# Antibody variants against a GIY-YIG domain-containing protein

The target is a GIY-YIG domain-containing protein: MKQAYIYILFNKPNGTLYVGVTSNLIKRIYEHKNKVADGFTKKYGVDKLGYYEIFDDIENAILRDKQLKGGSRAKKLELIINSNPNWRDLYEDLV

The starting antibody Fv, numbered sequentially along each chain (H: heavy, L: light; target residues unprefixed): VH: EVTLKESGPALVKPTQTLTLTCTFSGFSLTEKRLGVGWIRQPPGKALEWLANINSEDKKYYNPSLKNRLTISKDTSKNQVVLTMTNMDPVDTATYYCARRKIGVFDVWGQGTMVTVSS VL: DIQMTQSPSSLSASVGDRVTITCLASEDINGLLAWYQQKPGKAPKLLIYAADYLQSGVPSRFSGSGSGTDYTLTISSLQPEDFATYYCQQFLSKLWTFGGGTKVEIK

Here is the predicted structure of the unmutated complex.
């Protein structure tokens, strides 16, 4: 059974945010960090993992991704701050 | 241009401590996501990772050698130092330092041969 | 600890042959694998990072593939300058484990 993820990246505490969806969280974050994943995150240096959610179904992850992208910046900040108040790069916990 | 160069003794006696210095240019360990690692290779044998140090002074050691290794950096001098205690003839190898960029060793020094014998 | 097993340990091939080298990880490394080339008497050179990304300046005849535990380096048309030993290396764990190497000899 393949897992899917939504994630929120940041460049600095309370900085620029990016929302994405993937089936391989660790490799996708590595790609953002190496500036080979997305032009926006490359341009603004958005490469730290602030928040993620795990799904058993890619369709539900895609729906959540759309919900977050259509939502407010304040909502995204709340998700990060509630579980990651010190703005740690959560990638360091996965590798 | 990014370069690294290893320096240290070519010959060490058994039980002595080896100290190797990696001097690099073209980057600085003030840059996040960068680090320096040490890898060795006995003659005719495979590569063996020894230790890494990153820009935030986090240090990682090969568990089989952990009690013998110390890695440190001097960011102002662009140097990384590896110390390995209680040297033995089986430690005879070429020792490399390399720049670590997000998990991979993308630029290597030329290596320095260290022979451990009486 | 993540163990990396390379196969074959050596091979002989002719110029123009397609060469395939395999690397097996003892557990899922999520594509965080690199390939290095080492010519006799020289330092290793990075070829492939994150399983399938070609390092700048590396000829396009080199490619990488794989996922999970199984990874492959392919040389589509072997050239005389490709005579070397090839190493894989995982960088998921903070142990940076290398494979045992594959020596490629030209017939």
């Amino acid at each position: 059974m393949k897992q899917a993820y939504i994630y929120i990246l940041f460049n600095k505490p309370n900085g620029t945010l990016y929302v994405g969806v993937t089936s391989n969280l660790i490799k996708r974050i590595y790609e953002h960090k190496n500036k080979v994943a997305d032009g926006f995150t490359k341009k603004y240096g958005v490469d730290k993992l602030g928040y993620y959610e795990i799904f058993d179904d890619i369709e539900n992850a895609i729906l959540r991704d759309k919900q977050l992208k259509g939502g407010s910046r304040a909502k995204k900040l709340e998700l990060i701050i509630n579980s990651n108040p010190n703005w740690r790069d959560l990638y360091e916990d996965l590798v | 241009e990014v370069t690294l160069k290893e320096s240290g003794p070519a010959l060490v006696k058994p039980t002595q401590t080896l100290t190797l210095t990696c001097t690099f240019s073209g980057f600085s360990l003030t840059e996040k996501r960068l680090g320096v690692g040490w890898i060795r290779q006995p003659p005719g044998k495979a590569l063996e990772w020894l230790a890494n140090i990153n820009s935030e002074d986090k240090k990682y050691y090969n568990p089989s050698l952990k009690n013998r290794l110390t890695i440190s950096k001097d960011t102002s001098k662009n140097q990384v130092v590896l110390t390995m205690t209680n040297m033995d003839p089986v430690d005879t190898a070429t020792y490399y330092c390399a720049r670590r960029k997000i998990g991979v060793f993308d630029v290597w020094g030329q290596g320095t041969m260290v022979t451990v014998s009486s | 600890d993540i163990q990396m097993t390379q196969s074959p340990s050596s091979l002989s091939a002719s110029v123009g042959d397609r060469v395939t080298i395999t690397c097996l990880a003892s557990e899922d490394i999520n594509g965080l694998l690199a390939w290095y080339q080492q010519k006799p008497g020289k330092a290793p050179k990075l070829l492939i990072y994150a399983a399938d990304y070609l390092q700048s300046g590396v000829p396009s005849r080199f490619s990488g593939s794989g996922s999970g535990t199984d990874y492959t380096l392919t040389i589509s048309s072997l050239q005389p300058e490709d005579f070397a030993t090839y190493y894989c290396q995982q960088f998921l764990s903070k142990l940076w484990t290398f494979g045992g190497g594959t020596k490629v000899e030209i017939k």

All structures and binding outcomes here come from computation, not measurement.

## Candidate 1

Q: The framework residue L:Tyr49 rests against the target's Tyr30. What does lysine in its place do?

A: It is predicted to bind far worse than the starting design, which remains the template. No reliable pose emerges, but a flexible, charged chain is plausibly a poor substitute for a ring beside Tyr30.

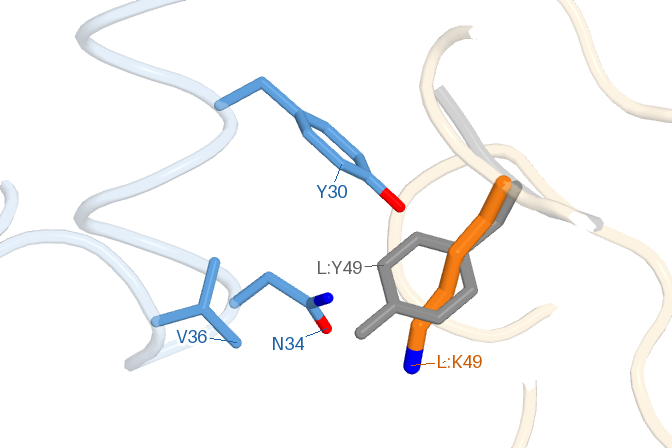
Lysine (orange) in place of L:Tyr49 (gray), with target Tyr30, Asn34 and Val36 (blue). Throughout, dashed lines are the polar contacts of just the one model drawn; the description keeps to bonds found in a majority of the models.

## Candidate 2

Q: H:Arg33 forms a salt bridge with Asp47, near Lys33 and Lys48, while L:Leu32 touches Ile26 and Lys27. What about glycine in place of H:Arg33 and tryptophan in place of L:Leu32?

A: The pair is expected to hurt badly. The binder cannot be placed with confidence, so a lost salt bridge and crowding by tryptophan are only possible explanations.

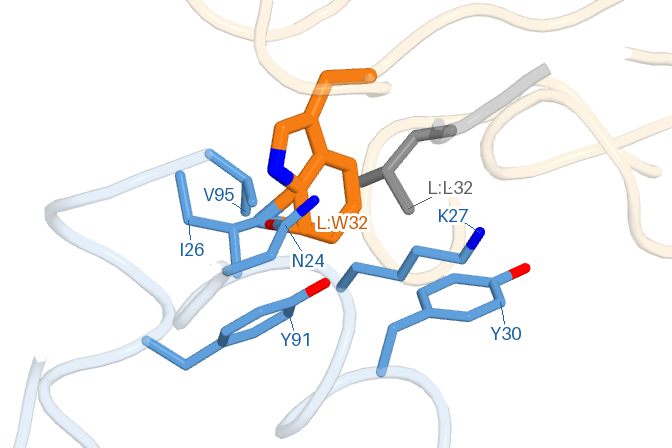
Tryptophan in place of L:Leu32, with target residues including Ile26, Lys27 and Tyr30.

## Candidate 3

Q: L:Gly31 grazes Lys27, with which L:Asp52 forms a salt bridge. How do isoleucine in place of L:Gly31 and serine in place of L:Asp52 fare?

A: This is a much poorer predicted binder, with no dependable pose. Removing the countercharge to Lys27 could be responsible, as could adding bulk where glycine sat.

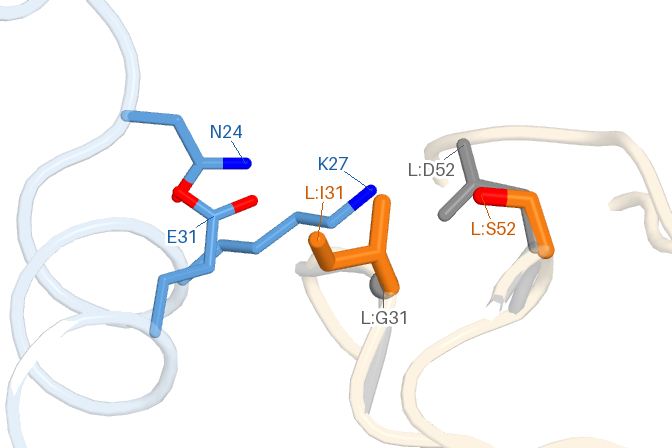
Isoleucine in place of L:Gly31 and serine in place of L:Asp52, laid onto the template's pose beside Asn24, Lys27 and Glu31.

## Candidate 4

Q: H:Lys32, in CDR-H1, has no steady partner on the target. What does arginine in its place do?

A: Predicted binding is about the same, and the template stays. Arginine keeps the positive charge and likewise finds no lasting contact.

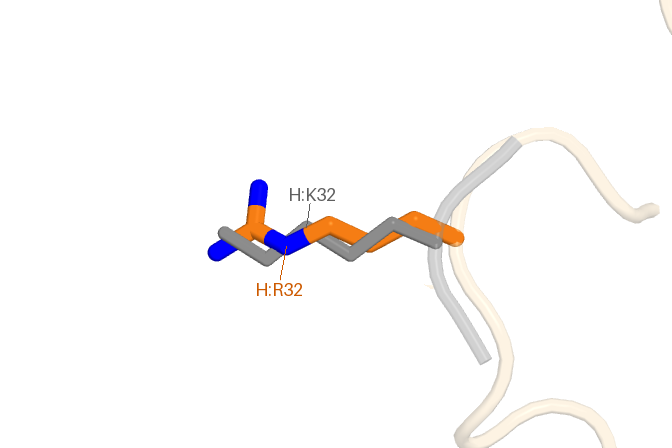
Arginine in place of H:Lys32, with no target residue near enough to draw.

## Candidate 5

Q: H:Ile102, in CDR-H3, touches Tyr30, Lys33 and Asn34, with a backbone hydrogen bond to Tyr30. L:Tyr53, in CDR-L2, hydrogen-bonds to Glu31 and lies against it and Val36. What about leucine in place of H:Ile102 and histidine in place of L:Tyr53?

A: The pair is expected to help, and both edits enter the template. Each new residue keeps its predecessor's contacts, and L:Asp52 now sits near the like-charged Glu31, so the contacts do not explain the gain.

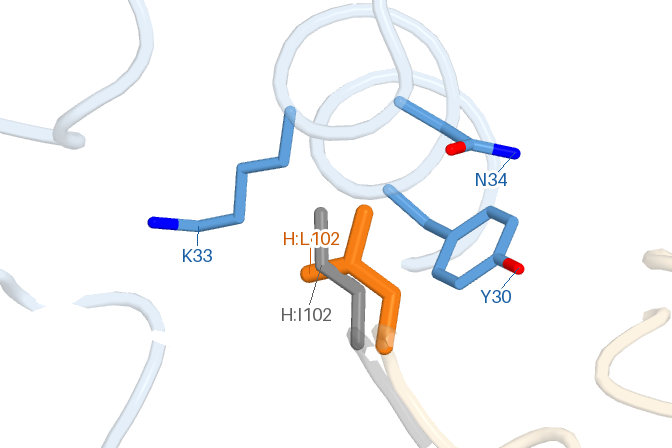
Leucine in place of H:Ile102, with Tyr30, Lys33 and Asn34.

## Candidate 6

Q: H:Arg33 pairs with Asp47 and now lies near Lys35. What happens with tyrosine in its place?

A: The candidate is predicted to bind better and becomes the template. Tyrosine lies against both Lys33 and Asp47 and hydrogen-bonds to each. A neutral, polar ring probably suits this patch because it engages the aspartate without repelling the surrounding lysines.

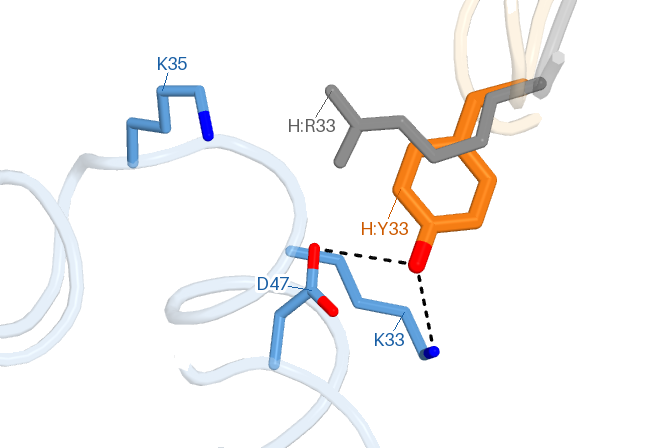
Tyrosine in place of H:Arg33, with Lys33, Lys35 and Asp47.

## Candidate 7

Q: L:His53 hydrogen-bonds to Glu31 and touches Val36. How does methionine in its place fare?

A: It makes a far poorer predicted binder. Methionine holds no steady contact, probably because it has neither a ring nor a side-chain donor for Glu31. New contacts elsewhere, including a salt bridge from H:Lys101 to Asp38, do not compensate.

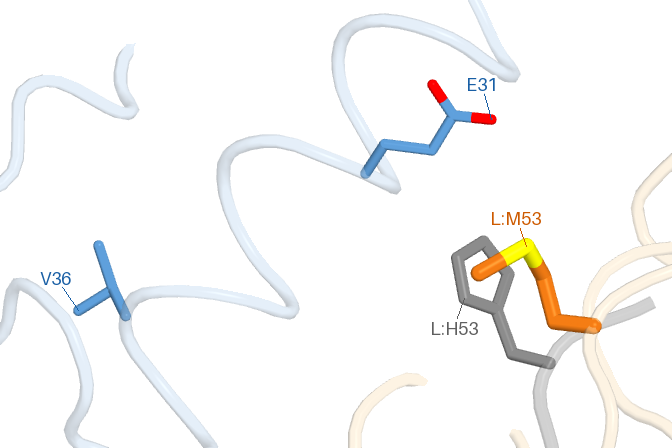
Methionine in place of L:His53, with Glu31 and Val36.

## Candidate 8

Q: L:Phe91, in CDR-L3, leans on Tyr30. What does isoleucine in its place do?

A: Predicted binding hardly moves, and the template keeps phenylalanine. Isoleucine also reaches Tyr30, suggesting that a hydrophobic side chain can serve here without being aromatic.

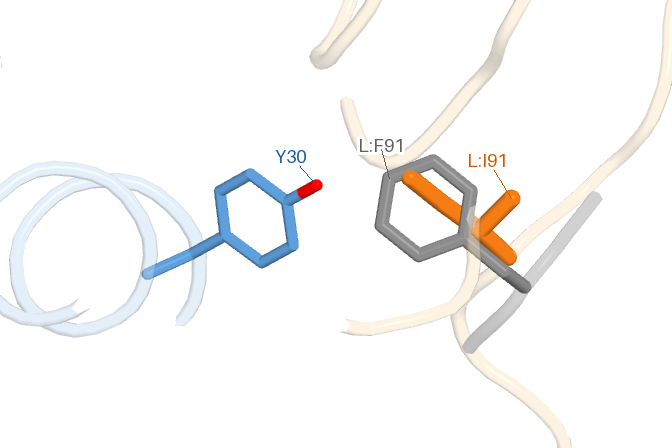
Isoleucine in place of L:Phe91, with Tyr30.

## Candidate 9

Q: L:Asn30, in CDR-L1, touches Ile26. What follows from histidine in its place?

A: A better predicted binder results and becomes the template. Histidine keeps the Ile26 contact and adds a backbone hydrogen bond with Asn24. Its ring may also cover Ile26 more effectively.

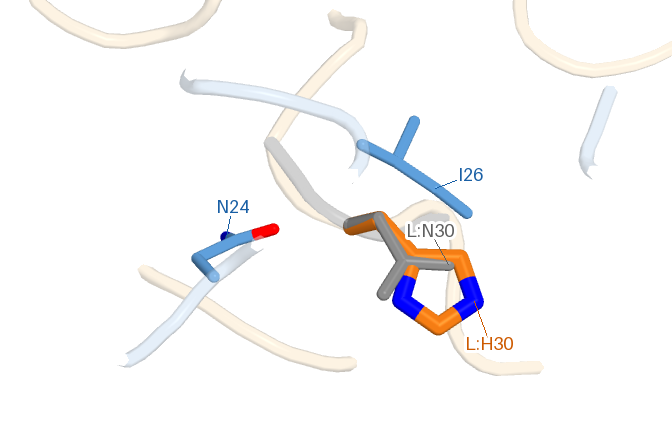
Histidine in place of L:Asn30, with Asn24 and Ile26.

## Candidate 10

Q: L:Tyr49 and L:Phe91 both contact Tyr30. What about glycine in place of L:Tyr49 and tyrosine in place of L:Phe91?

A: Together they are expected to hurt greatly, and no trustworthy pose remains. Losing the L:Tyr49 ring is a likely cause, given candidate 1, although the added hydroxyl on L:Tyr91 may contribute.

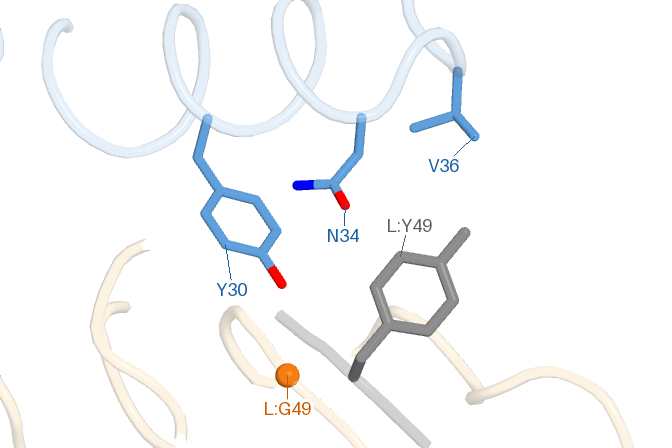
Glycine in place of L:Tyr49, with Tyr30, Asn34 and Val36.

## Candidate 11

Q: H:Tyr33 hydrogen-bonds to Lys33 and Asp47, while L:His30 meets Asn24 and Ile26. How do arginine in place of H:Tyr33 and serine in place of L:His30 fare?

A: The candidate is predicted to bind worse. Serine preserves histidine's contacts. Arginine pairs with Asp47 amid Lys33, Lys35 and Lys48, and H:Lys32 loses a salt bridge to Asp47. Repulsion would fit candidate 6, though serine may share the blame.

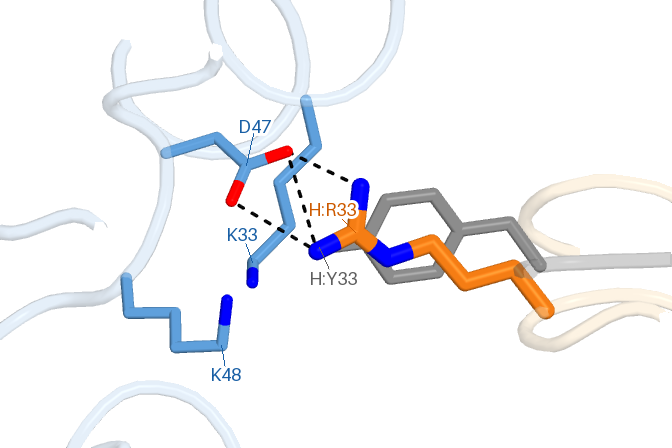
Arginine in place of H:Tyr33, with Lys33, Asp47 and Lys48.

## Candidate 12

Q: H:Leu102 sits against Tyr30, Lys33 and Asn34, with a backbone hydrogen bond to Tyr30. What does isoleucine in its place do?

A: This edit is expected to hurt. All those contacts persist, so the cause may be shape: isoleucine branches nearer the backbone and may fit less comfortably. That suggests leucine contributed to the gain in candidate 5.

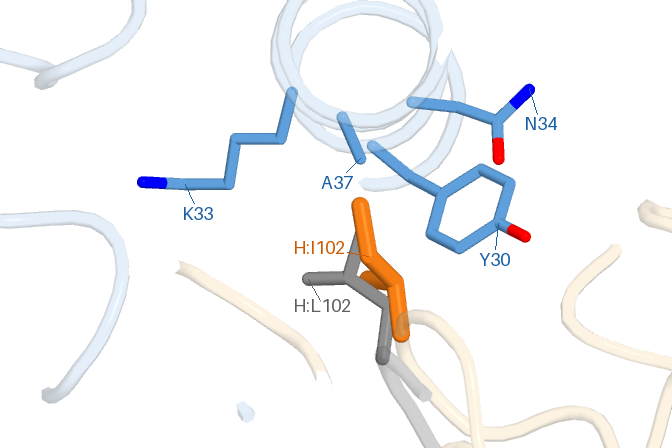
Isoleucine in place of H:Leu102, with Tyr30, Lys33, Asn34 and Ala37.

## Candidate 13

Q: H:Leu102 contacts Tyr30, Lys33 and Asn34, and L:His53 contacts Glu31 and Val36. What about alanine in place of H:Leu102 and leucine in place of L:His53?

A: Predicted binding is far worse. Alanine no longer reaches Lys33, which H:Tyr33 also loses, and leucine keeps Val36 but gives up Glu31. Either the shorter side chain or the missing hydrogen bond could be costly.

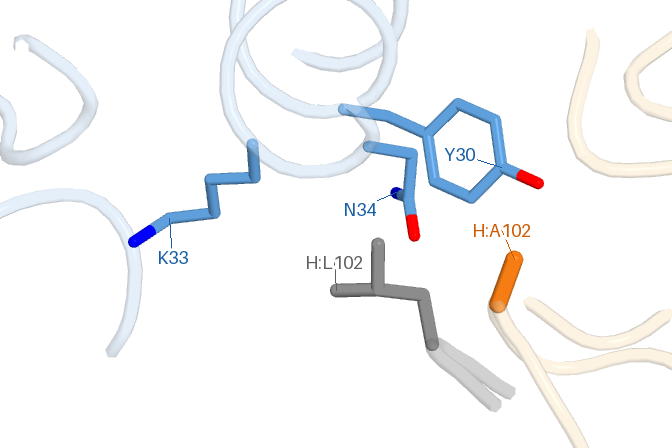
Alanine in place of H:Leu102, with Tyr30, Lys33 and Asn34.

## Candidate 14

Q: In this template H:Lys32 pairs with Asp47 near Lys48, while H:Arg100, in CDR-H3, has no steady target contact. How do arginine in place of H:Lys32 and asparagine in place of H:Arg100 fare?

A: They give a better predicted binder, the new template. Arginine keeps the salt bridge, near Lys35 and Lys48, asparagine finds no partner, and H:Leu102 loses its backbone hydrogen bond. These contacts leave the gain unexplained. Less positive charge may suit this lysine-rich surface, but neither edit can be credited alone.

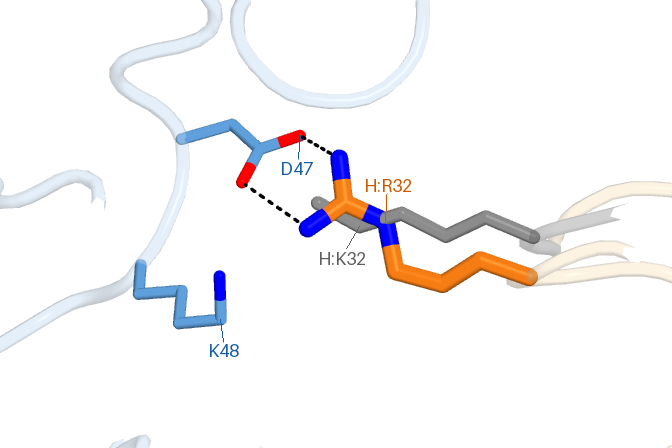
Arginine in place of H:Lys32, with Asp47 and Lys48.

## Candidate 15

Q: L:His30 touches Ile26 and has a backbone hydrogen bond with Asn24. What does aspartate in its place do?

A: It is predicted to bind worse. The Ile26 contact survives but the hydrogen bond goes, perhaps because a carboxylate settles poorly beside a hydrophobic side chain.

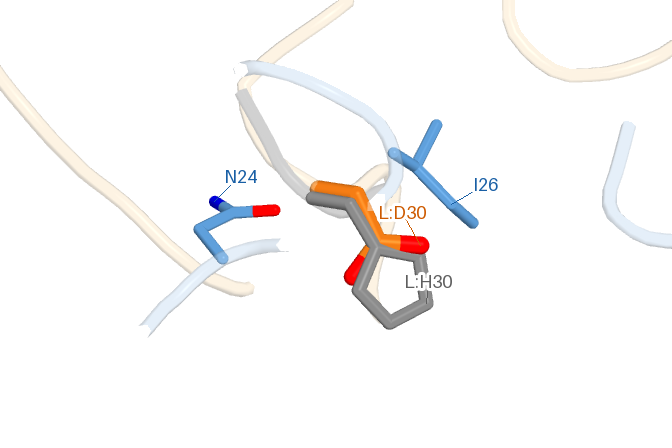
Aspartate in place of L:His30, with Asn24 and Ile26.

## Candidate 16

Q: L:His53 lies against Glu31 and Val36, hydrogen-bonding to the former. What about tyrosine in its place?

A: No real change in binding is expected, so histidine stays. Tyrosine makes the same contacts, suggesting that either hydrogen-bonding ring serves and again pointing to leucine in candidate 5.

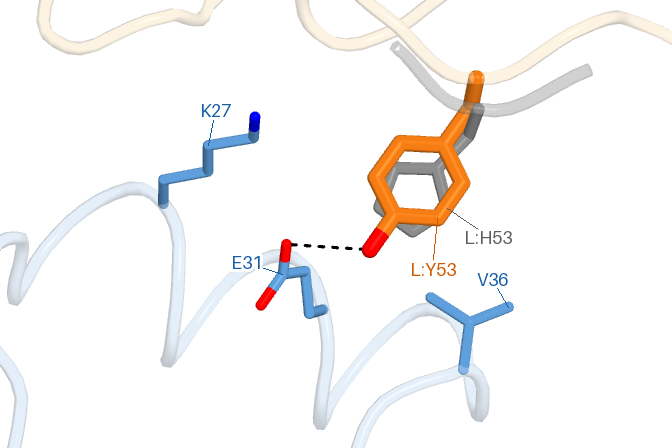
Tyrosine in place of L:His53, with Lys27, Glu31 and Val36.

## Candidate 17

Q: H:Val104, in CDR-H3, only brushes Tyr30. How does lysine in its place fare?

A: Predicted binding stays level, and the template keeps valine. The lysine and L:Tyr49 both hydrogen-bond to Asn34, and H:Leu102 regains its backbone bond to Tyr30. Added positive charge may offset these gains.

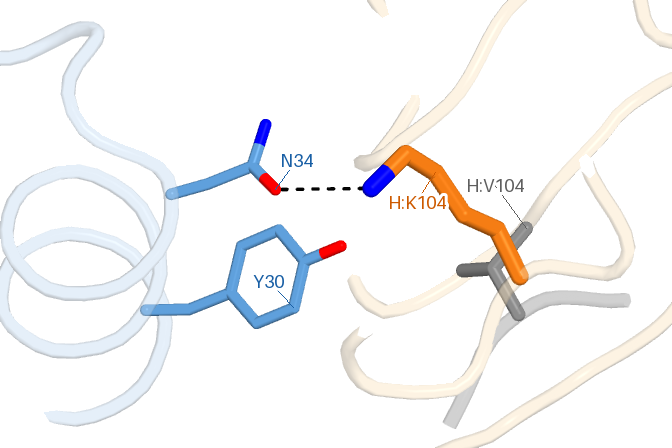
Lysine in place of H:Val104, with Tyr30 and Asn34.

## Candidate 18

Q: H:Arg32 pairs with Asp47, and L:His53 engages Glu31 and Val36. What about lysine in place of H:Arg32 and serine in place of L:His53?

A: This is a poorer predicted binder. Lysine keeps the salt bridge, whereas serine makes no steady contact. Serine's short reach is the likelier cause, although the edits are not separated here.

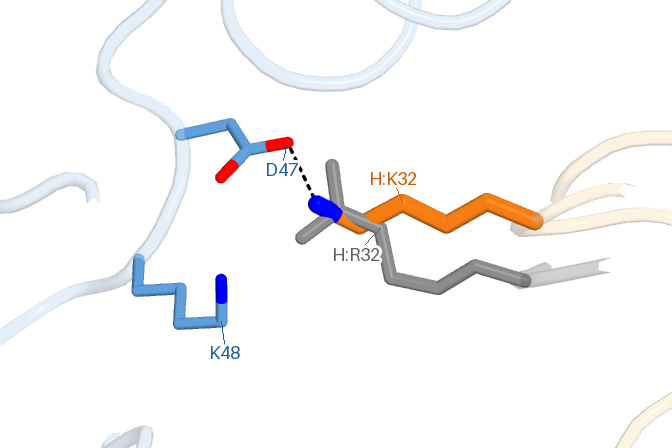
Lysine in place of H:Arg32, with Asp47 and Lys48.

## What the target wants

The best design is candidate 14, predicted to bind far better than the start, with a confidently modelled interface: VH: EVTLKESGPALVKPTQTLTLTCTFSGFSLTERYLGVGWIRQPPGKALEWLANINSEDKKYYNPSLKNRLTISKDTSKNQVVLTMTNMDPVDTATYYCARNKLGVFDVWGQGTMVTVSS VL: DIQMTQSPSSLSASVGDRVTITCLASEDIHGLLAWYQQKPGKAPKLLIYAADHLQSGVPSRFSGSGSGTDYTLTISSLQPEDFATYYCQQFLSKLWTFGGGTKVEIK

It carries forward H:Arg32, H:Tyr33, H:Asn100, H:Leu102, L:His30 and L:His53.

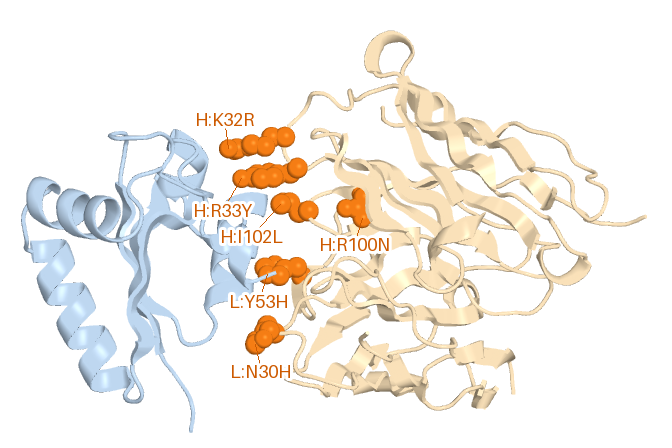
The final complex, with the target pale blue, the binder pale orange and side chains that differ from the start as orange spheres.

The predictions favor surrounding the target's helical Tyr30 with hydrophobic and aromatic side chains: L:Leu32, L:Tyr49, L:Ala50, L:Phe91 and H:Leu102. Isoleucine is tolerated in place of L:Phe91 but is expected to hurt in place of H:Leu102.

Along the same helix, they favor a hydrogen-bonding ring, L:His53 or L:Tyr53, facing Glu31, and L:His30 beside Ile26 and the nearby Asn24. L:Asp52 supplies a countercharge to Lys27, and L:Leu92 covers Ile26 and Val95, though neither is tested alone. At Asp47, the favored arrangement is a salt bridge from H:Arg32 beside a neutral H:Tyr33.

The predictions argue against removing the L:Tyr49 ring, giving up the hydrogen bond to Glu31, putting aspartate in place of L:His30, or setting H:Arg33 among the target's lysines. Extra hydrogen bonds alone do not guarantee a better predicted binder.